# Editing a nanobody against a SET domain methyltransferase

A glutamate sits on an exposed strand of the target, offering a binder both a negative charge and a backbone to pair with. The target is a SET domain-containing protein-lysine N-methyltransferase from Gammaproteobacteria, possibly just one domain of it, and the binder is a 124-residue nanobody. Every structure and outcome here comes from computation, not from an assay.

Target: MHIYRDVELEQGYHFPLEGNFVVAEREEGKGNAIYAANSYRRGEMIARFTGIILPYRTQHTLQLNTNIHLLDLSFVGYLAHSCSPNVFIDMQSFEVWALGDIDAQSALTMDYAATEDVLYRQFRCLCGSPNCRHWVTGRKEQINEQGLTYLQQRGYHG

Starting nanobody: QVKLEESGGGSVQTGGSLRLTCAASGRTSNINLMGWFRQAPGKEREFVSGILSIPNKTGYADSVKGRFTISRDNAKNTVDLQMNSLKPEDTAIYYCAAGRATLKLKKISTYNYWGQGTQVTVSS

In silico complex, binder last:
Amino acid sequence: MHIYRDVELEQGYHFPLEGNFVVAEREEGKGNAIYAANSYRRGEMIARFTGIILPYRTQHTLQLNTNIHLLDLSFVGYLAHSCSPNVFIDMQSFEVWALGDIDAQSALTMDYAATEDVLYRQFRCLCGSPNCRHWVTGRKEQINEQGLTYLQQRGYHG
Amino acid sequence: QVKLEESGGGSVQTGGSLRLTCAASGRTSNINLMGWFRQAPGKEREFVSGILSIPNKTGYADSVKGRFTISRDNAKNTVDLQMNSLKPEDTAIYYCAAGRATLKLKKISTYNYWGQGTQVTVSS
Repeated sequence: MHIYRDVELEQGYHFPLEGNFVVAEREEGKGNAIYAANSYRRGEMIARFTGIILPYRTQHTLQLNTNIHLLDLSFVGYLAHSCSPNVFIDMQSFEVWALGDIDAQSALTMDYAATEDVLYRQFRCLCGSPNCRHWVTGRKEQINEQGLTYLQQRGYHG
Repeated sequence: QVKLEESGGGSVQTGGSLRLTCAASGRTSNINLMGWFRQAPGKEREFVSGILSIPNKTGYADSVKGRFTISRDNAKNTVDLQMNSLKPEDTAIYYCAAGRATLKLKKISTYNYWGQGTQVTVSS
């Protein structure tokens, strides 16, 4: 049984199976993330996804193009951000690919700037990666006032 | 709908052991978090132990660490609480609880389903 319970989907398209991916609330301000039950090798296609097409962004949309967004409240819409992500999201084919080896029980992470020109909301980054940007924006927007204040208070000259 | 049924309660002398089992039935596919709470007379219900399947995580109240062990059988949809070195202070009604996944295992508000409870009595 796939994770998209209220939608009849074609077999053989590798939609995510229930139990193989779990949305979990994380500790201390990190929000929700998707955890994978299985391991994946670098370059493996993890799953395909689907969703509702919207003409605007929300907290759980992924950008398809300048004006169109995909809302997924079951799978990719809950992917956490990392500045060193472990998955790549192909928004043309609706596929999730492993960027490196992923151990079972790991959170799946993407770089939100890889798909989003402008985020629904900019936020502080707690990913912990050595290359962490500390404040997350879309790829075509400037750090907002909250982000500039946050980076200054933390000494990140931002 | 999820139903939880506890078993294994009873009376035991100080230093003894009991094993509680909770069986989940119904729509269990959304149940990733299972745990045990207890309530002694005149006290608030308190967290004892919890177990999360994905990611794998267990948690224990400080008062039971080292004495109690939680385990889960996903095939049977059961969770067990092995209680060793029991003390009179462990006397309470023990409730099985279940909820959606969270790493905050001790937070009672994350548990949406509850059993009827089973009495554990530890005599001096």

Numbering is sequential along each chain, with no antibody scheme. The glutamate is target E25, and the nanobody's CDR3 loop starts out alongside it. CDR2 rests on target V22, Y35 and A37, while CDR1 reaches target R5. Each round edits the template, meaning the best design so far.

## Round 1: K57→R, T102→A

Is the variant with K57→R and T102→A worse at binding than the template? Yes, it is predicted to be far worse.

In the template, CDR2's K57 forms a salt bridge with target E27, and CDR3's T102 hydrogen-bonds to target E25. Arginine keeps the charge in a different shape, while alanine drops the hydroxyl. The variant cannot be placed reliably, so its contacts are unknown. The template stays.

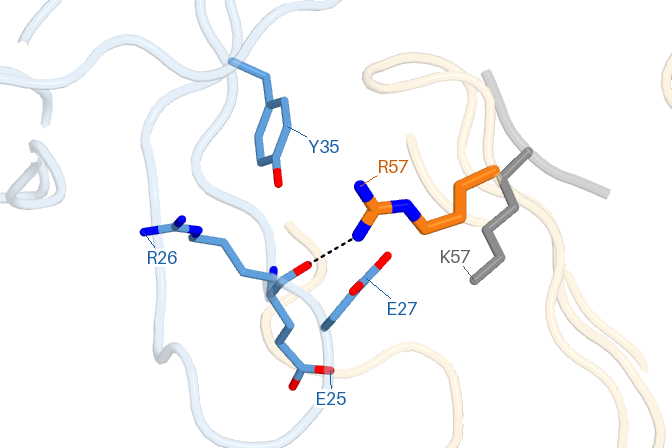
K57→R near target E25, E27 and Y35, with the old side chain gray, the new one orange and target residues blue. Here and below, any dashes link polar atoms that lie close in one sampled model; the discussion ignores those that don't recur across predictions.

## Round 2: S29→N, P55→T, T102→M, L103→V

What happens to binding with S29→N, P55→T, T102→M and L103→V? Predicted binding falls sharply.

Binder S29 and T102 hydrogen-bond to target R5 and E25 respectively. Binder P55 leans on target Y35, and L103 on target R26 and E27. With all three loops altered and no dependable pose, no single edit can be blamed. None is kept.

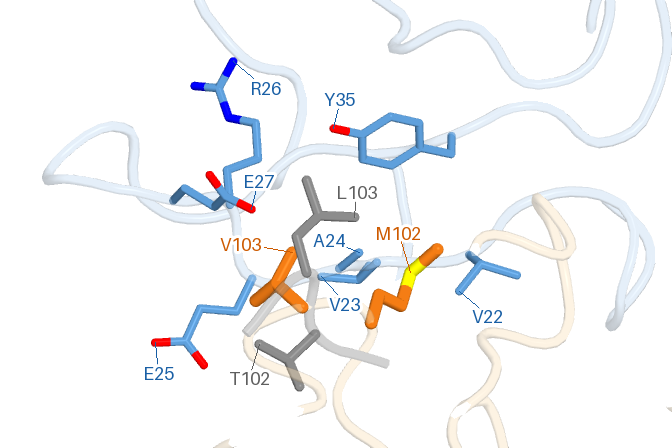
L103→V and T102→M, overlaid on the template's pose near target E25, R26 and E27.

## Round 3: N32→L, N56→L, T102→K, K104→L

Do N32→L, N56→L, T102→K and K104→L make a weaker or stronger partner? Much weaker, the prediction suggests.

Binder N32 touches target V22, N56 has a backbone hydrogen bond to target Q105, and K104 pairs with the charge of target E25. Leucine cannot form that salt bridge, though the variant's uncertain placement leaves the cause open. The edits are dropped.

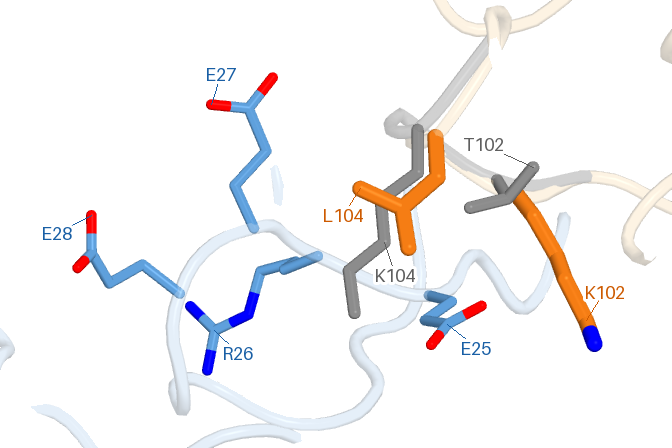
K104→L and T102→K, overlaid on the template's pose near target E25 through E28.

## Round 4: S29→Y, N32→I, S53→T, I54→F

How does the variant with S29→Y, N32→I, S53→T and I54→F stack up against the template? Far behind on predicted binding, so the template holds.

Binder I54 nestles against target V22, Y35 and A37, while S53 only grazes target Q105. Phenylalanine may be too bulky for that hydrophobic patch, but the CDR1 contacts with target R5 and V22 are also at stake, and no trustworthy pose emerges.

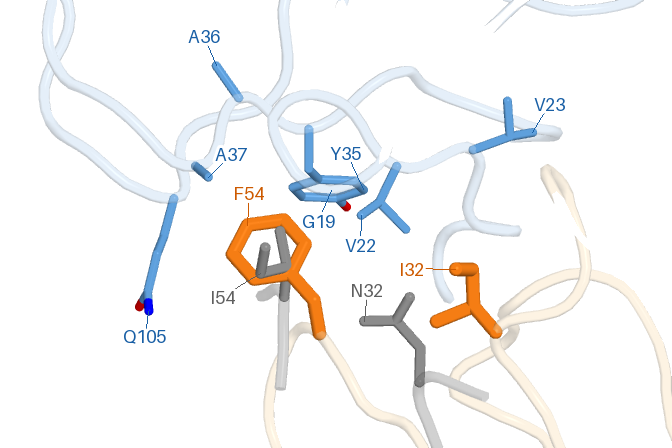
I54→F and N32→I beside target V22, Y35 and A37.

## Round 5: S53→T, P55→E, A101→D, K104→I

Do S53→T, P55→E, A101→D and K104→I hurt binding? Yes, they are predicted to hurt it badly, and are discarded.

Binder A101 sits against target A24 and pairs backbone to backbone with target E25. Adding two acids and removing a lysine plausibly sits poorly with target E25 and E27, although there is no firm pose to confirm repulsion.

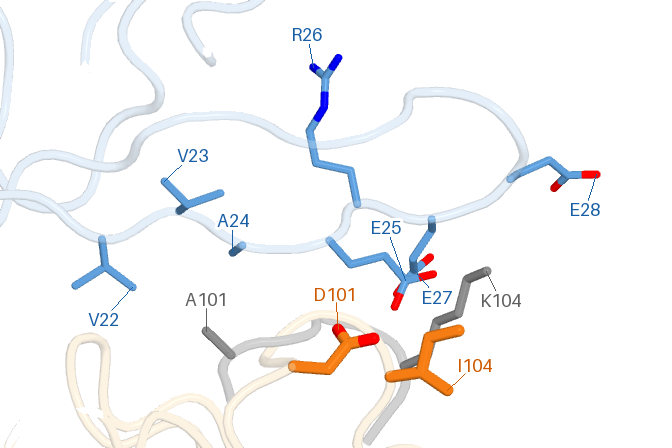
A101→D and K104→I, overlaid on the template's pose near target A24, E25 and E27.

## Round 6: P55→N, L103→E

Do P55→N and L103→E strengthen, weaken or preserve binding? They weaken it greatly, by this computed estimate.

Two nonpolar side chains turn polar: one on target Y35, the other along target R26 and E27. Lost packing is a reasonable guess, but the new contacts are unresolved. Neither edit stays.

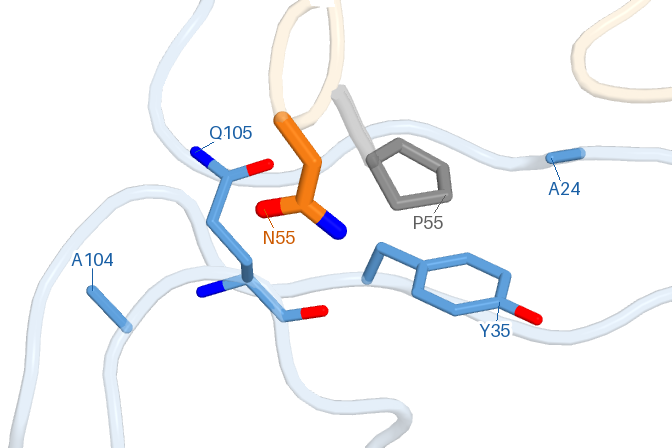
P55→N, overlaid on the template's pose near target Y35 and Q105.

## Round 7: N30→G, L103→I

Does the variant with N30→G and L103→I bind worse than the template? Yes, its predicted binding is worse, and it is set aside.

Glycine removes the CDR1 side chain that hydrogen-bonds to target R5. Isoleucine stays greasy but branches closer to the backbone that pairs with target E25. Either could matter, and the pose is too uncertain to say.

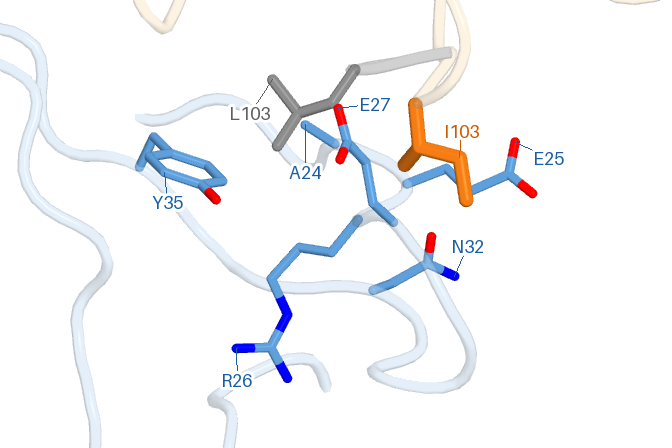
L103→I, overlaid on the template's pose near target E25, R26 and E27.

## Round 8: P55→Y, A101→Y, T102→A, T110→R

What do P55→Y, A101→Y, T102→A and T110→R do to binding? Modelled binding drops steeply.

Large rings replace compact residues against target Y35 and A24, and binder T102 loses the hydroxyl it offers target E25. CDR3's T110 hardly meets that glutamate to begin with. Crowding is possible, but no clear pose shows it. The template is unchanged.

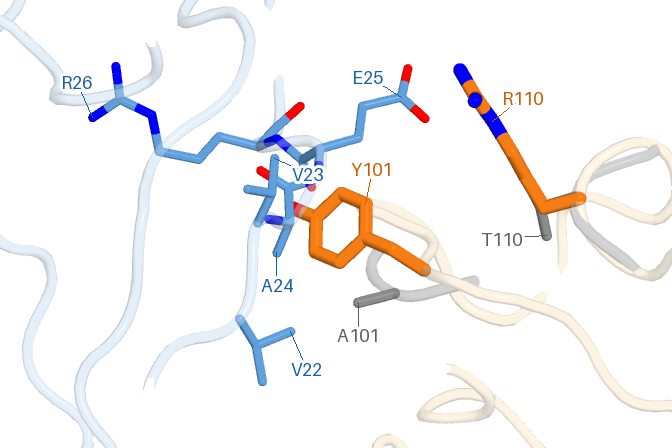
A101→Y and T110→R, overlaid on the template's pose near target A24 and E25.

## Round 9: N32→Y, P55→S

Is the nanobody a weaker or stronger partner with N32→Y and P55→S? Far weaker, as predicted here, so both are dropped.

The original residues lie against target V22 and Y35 respectively, and the variant finds no convincing position. Every replacement of binder P55 so far has lost, hinting that its rigid ring matters, though other edits always come along.

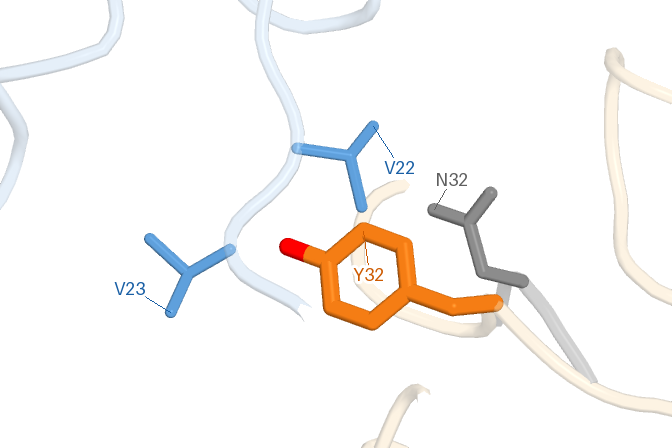
N32→Y, overlaid on the template's pose near target V22 and V23.

## Round 10: N30→S, A101→R

Where do N30→S and A101→R leave the variant relative to the template? Ahead of it on predicted binding.

Binder R101 keeps the backbone pairing with target E25 and lies on target V23, where alanine touched A24. Arginine's long hydrocarbon stem suits such packing. Binder S30 gives up the hydrogen bond to target R5 and just brushes target E18.

Elsewhere, binder R27 gains a salt bridge to target E18 and packing against target R5, I54 reaches target Q105, and T102 loses its hydrogen bond to target E25. The credit cannot be divided, and both edits enter the template.

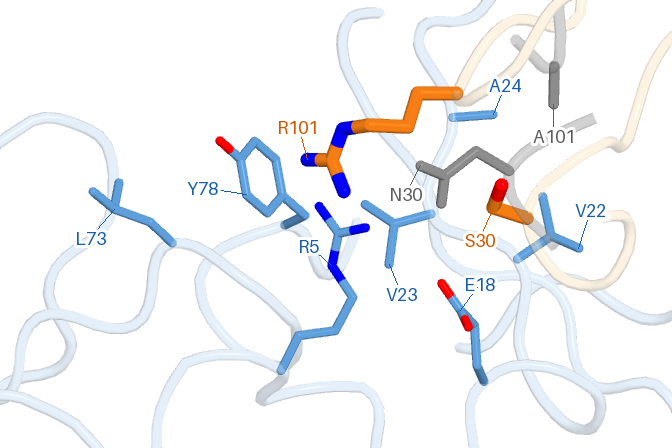
A101→R and N30→S with target R5, E18, V23 and Y78.

## Round 11: S53→M, I54→Y

Does binding suffer with S53→M and I54→Y? Yes, severely in the prediction, and neither is kept.

Binder S53 skims target Q105, while I54 now contacts target V22, Y35, A37 and Q105. As with phenylalanine, an aromatic at 54 comes with no credible pose. The patch may prefer a smaller aliphatic residue, though neither ring is tested alone.

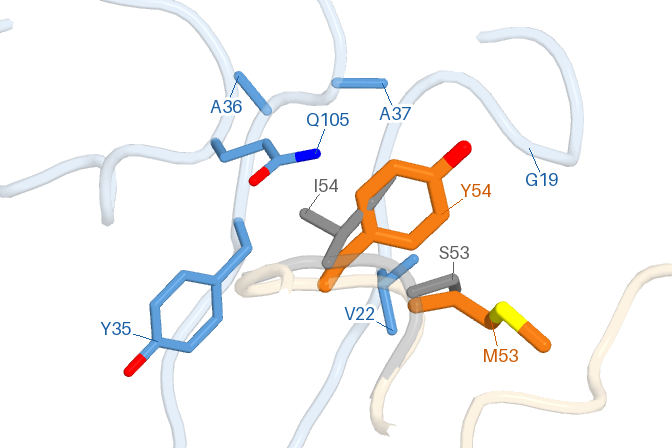
I54→Y and S53→M beside target V22, Y35, A37 and Q105.

## Round 12: R27→Y, S53→I

Is binding strengthened, weakened or preserved by R27→Y and S53→I? Greatly weakened, by this prediction.

Binder R27 lies against target R5 despite their like charges, and bridges to target E18. Tyrosine cannot supply that salt bridge, which may explain the loss. Without a settled pose, the isoleucine near target Q105 remains a suspect too. The template stands.

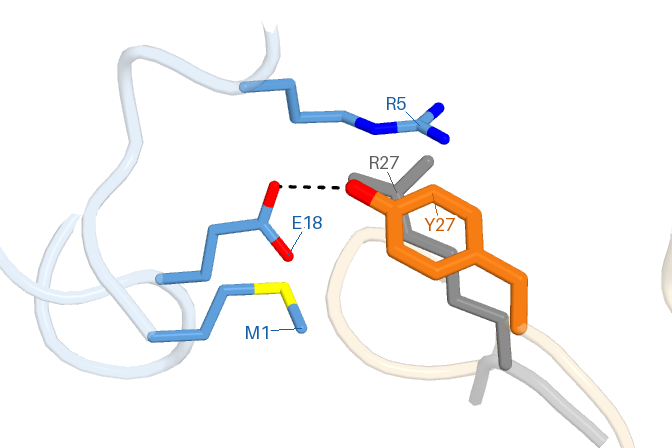
R27→Y beside target M1, R5 and E18.

## Round 13: R27→E, N56→L

Is the variant with R27→E and N56→L a poorer binder than the template? Yes, it is computed to be far poorer, and is discarded.

Glutamate might complement target R5, but it would also face target E18 with a like charge. Leucine meanwhile alters the residue whose backbone bonds to target Q105. The placement is too doubtful to separate these effects.

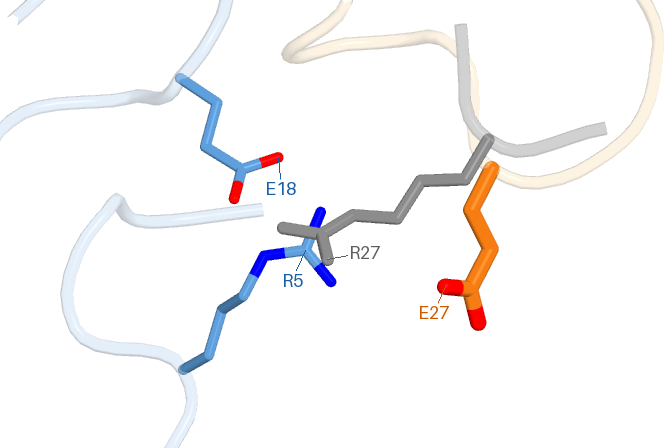
R27→E beside target R5 and E18.

## Round 14: S53→R, K57→R, T102→A, N112→D

What happens when S53→R, K57→R, T102→A and N112→D go in? Predicted binding increases, and all four join the template.

Where serine scarcely reached target Q105, binder R53 makes a backbone hydrogen bond to it, and also rests on target G19 and bonds to its backbone. Binder K57 was by now only grazing target E27, whereas R57 hydrogen-bonds to the backbone of target E25.

Binder A102 replaces a loosely touching threonine, fits against target A24 and pairs with the backbones of target V23 and E25. A small side chain may let the loop approach the strand. Binder R101 loses its own pairing with target E25, L103 shifts from target A24 to target N32, and R27 stops packing against target R5. Binder position 112 makes no steady contact before or after.

K57→R and T102→A lost heavily in round 1, so their value apparently depends on the surrounding sequence.

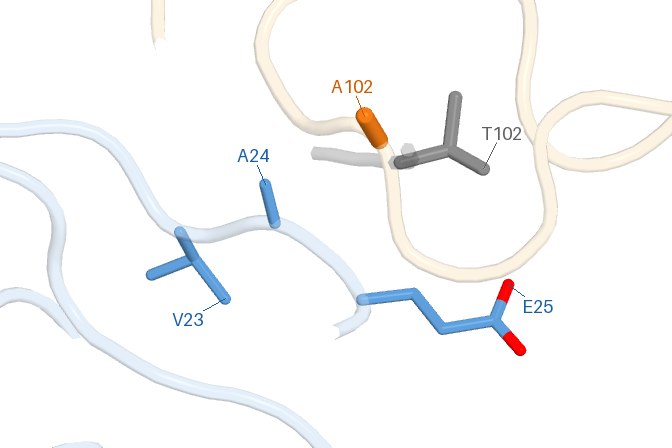
T102→A beside target V23, A24 and E25.

## Round 15: K104→G, I108→E

Do K104→G and I108→E give the target a weaker or stronger partner? Stronger, according to the prediction, and both are carried forward.

Glycine surrenders the lysine's packing and salt bridge with target E25, leaving only a faint touch. Binder position 108 has no lasting contact as either residue. The contacts don't explain this gain, though glycine might ease the shape of CDR3.

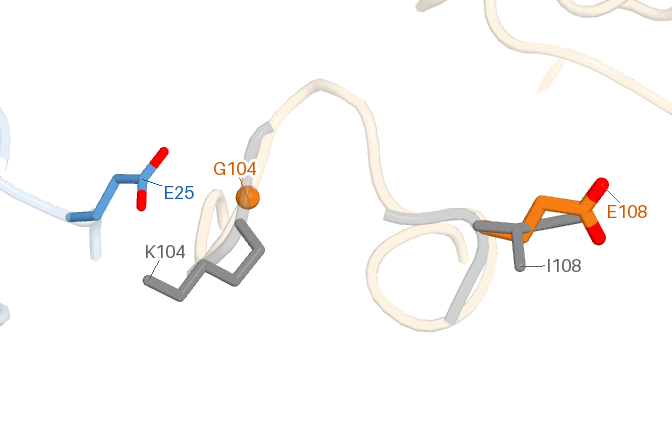
K104→G and I108→E with target E25.

## Round 16: S29→H, R101→L

How does the variant with S29→H and R101→L compare with the template? It trails far behind in modelled binding and is dropped.

By now binder S29 hydrogen-bonds to target E18, while R101 lies on target V23 and Y78 and bonds to the backbone of target L73. Leucine could pack, but its side chain cannot make that bond. This may contribute, although the histidine is also new and the pose is unresolved.

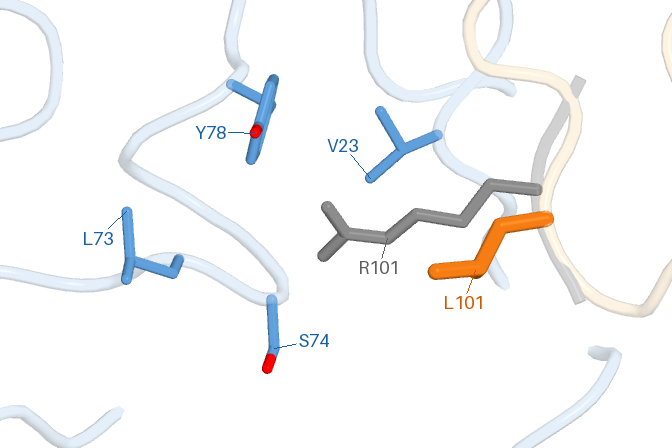
R101→L beside target V23, L73 and Y78.

## Round 17: R100→Q, L103→E

Do R100→Q and L103→E harm binding? Yes, the predicted harm is large, so the template stays.

Binder Q100 swaps arginine's like-charge packing against target R5 for a hydrogen bond. Binder E103 keeps leucine's contact with target N32 and adds target V23. Both look harmless, yet binder S29 loses its hydrogen bond to target E18. That loss, or the cost of pressing a charge against valine, may outweigh the new contacts.

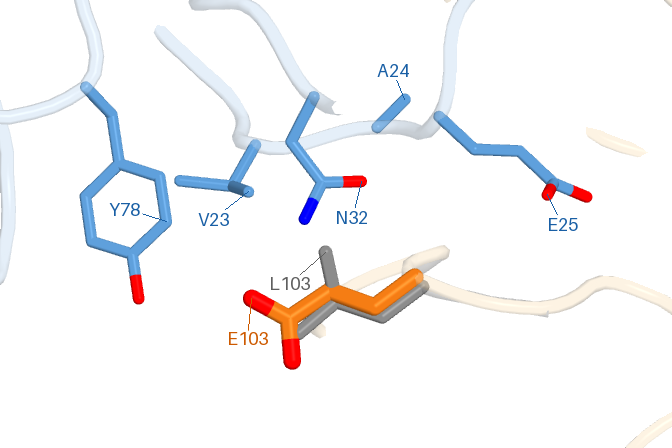
L103→E beside target V23, E25 and N32.

## Round 18: S29→E, P55→R, R57→S, R100→E

Would S29→E, P55→R, R57→S and R100→E strengthen, weaken or preserve binding? They are expected to weaken it greatly, and none is kept.

Binder E100 could suit target R5, but E29 brings an acid toward target E18. The proline on target Y35 disappears, and serine probably cannot reach the backbone of target E25 as arginine does. With no reliable pose, these remain inferences.

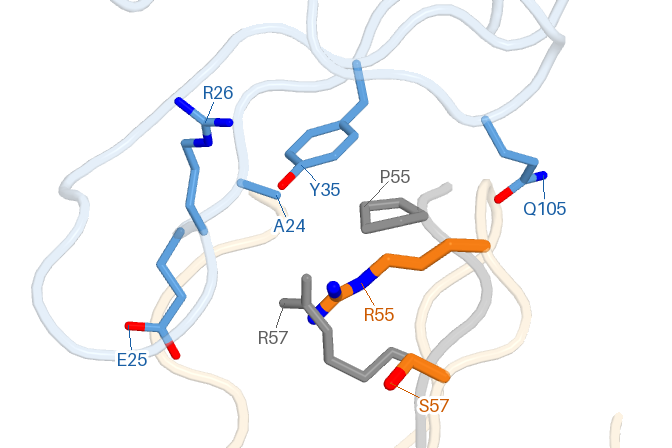
P55→R and R57→S, overlaid on the template's pose near target E25 and Y35.

## The resulting design

The best design comes from round 15 and carries N30→S, S53→R, K57→R, A101→R, T102→A, K104→G, I108→E and N112→D. Its predicted binding is far better than the starting nanobody's, with moderate confidence in the modelled interface.

Final nanobody: QVKLEESGGGSVQTGGSLRLTCAASGRTSSINLMGWFRQAPGKEREFVSGILRIPNRTGYADSVKGRFTISRDNAKNTVDLQMNSLKPEDTAIYYCAAGRRALGLKKESTYDYWGQGTQVTVSS

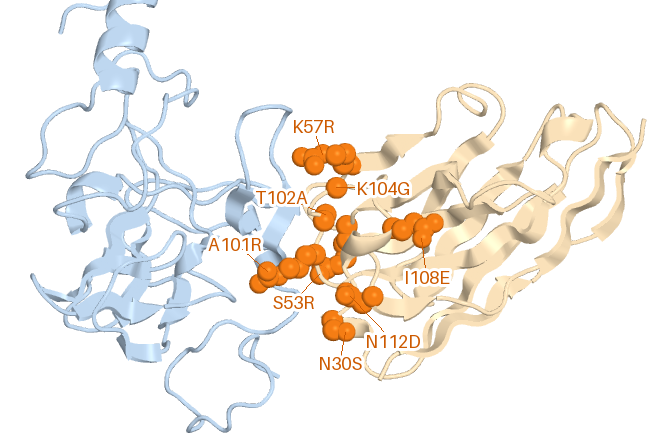
The final complex, with the target pale blue, the binder pale orange and side chains that differ from the start as orange spheres.

## What this target wants

The predictions favor a CDR3 that pairs with the backbone of target V23 and E25, while a salt bridge to E25 appears dispensable. In the best design, a small A102 does the pairing, a long R101 reaches target V23, Y78 and L73, and a nonpolar L103 meets target N32.

In CDR2, they favor compact, nonpolar I54 and P55 around target Y35, flanked by arginines at 53 and 57 that hydrogen-bond to the target's backbone. In CDR1, they favor a positive R27 and a small, polar S29 facing target E18, with binder N32 against target V22.

The predictions argue against aromatics at binder position 54, replacing P55, removing the arginine at 27 or 101, and placing an acid at 103. Every edit was tested alongside others, so these preferences are best applied as a combination.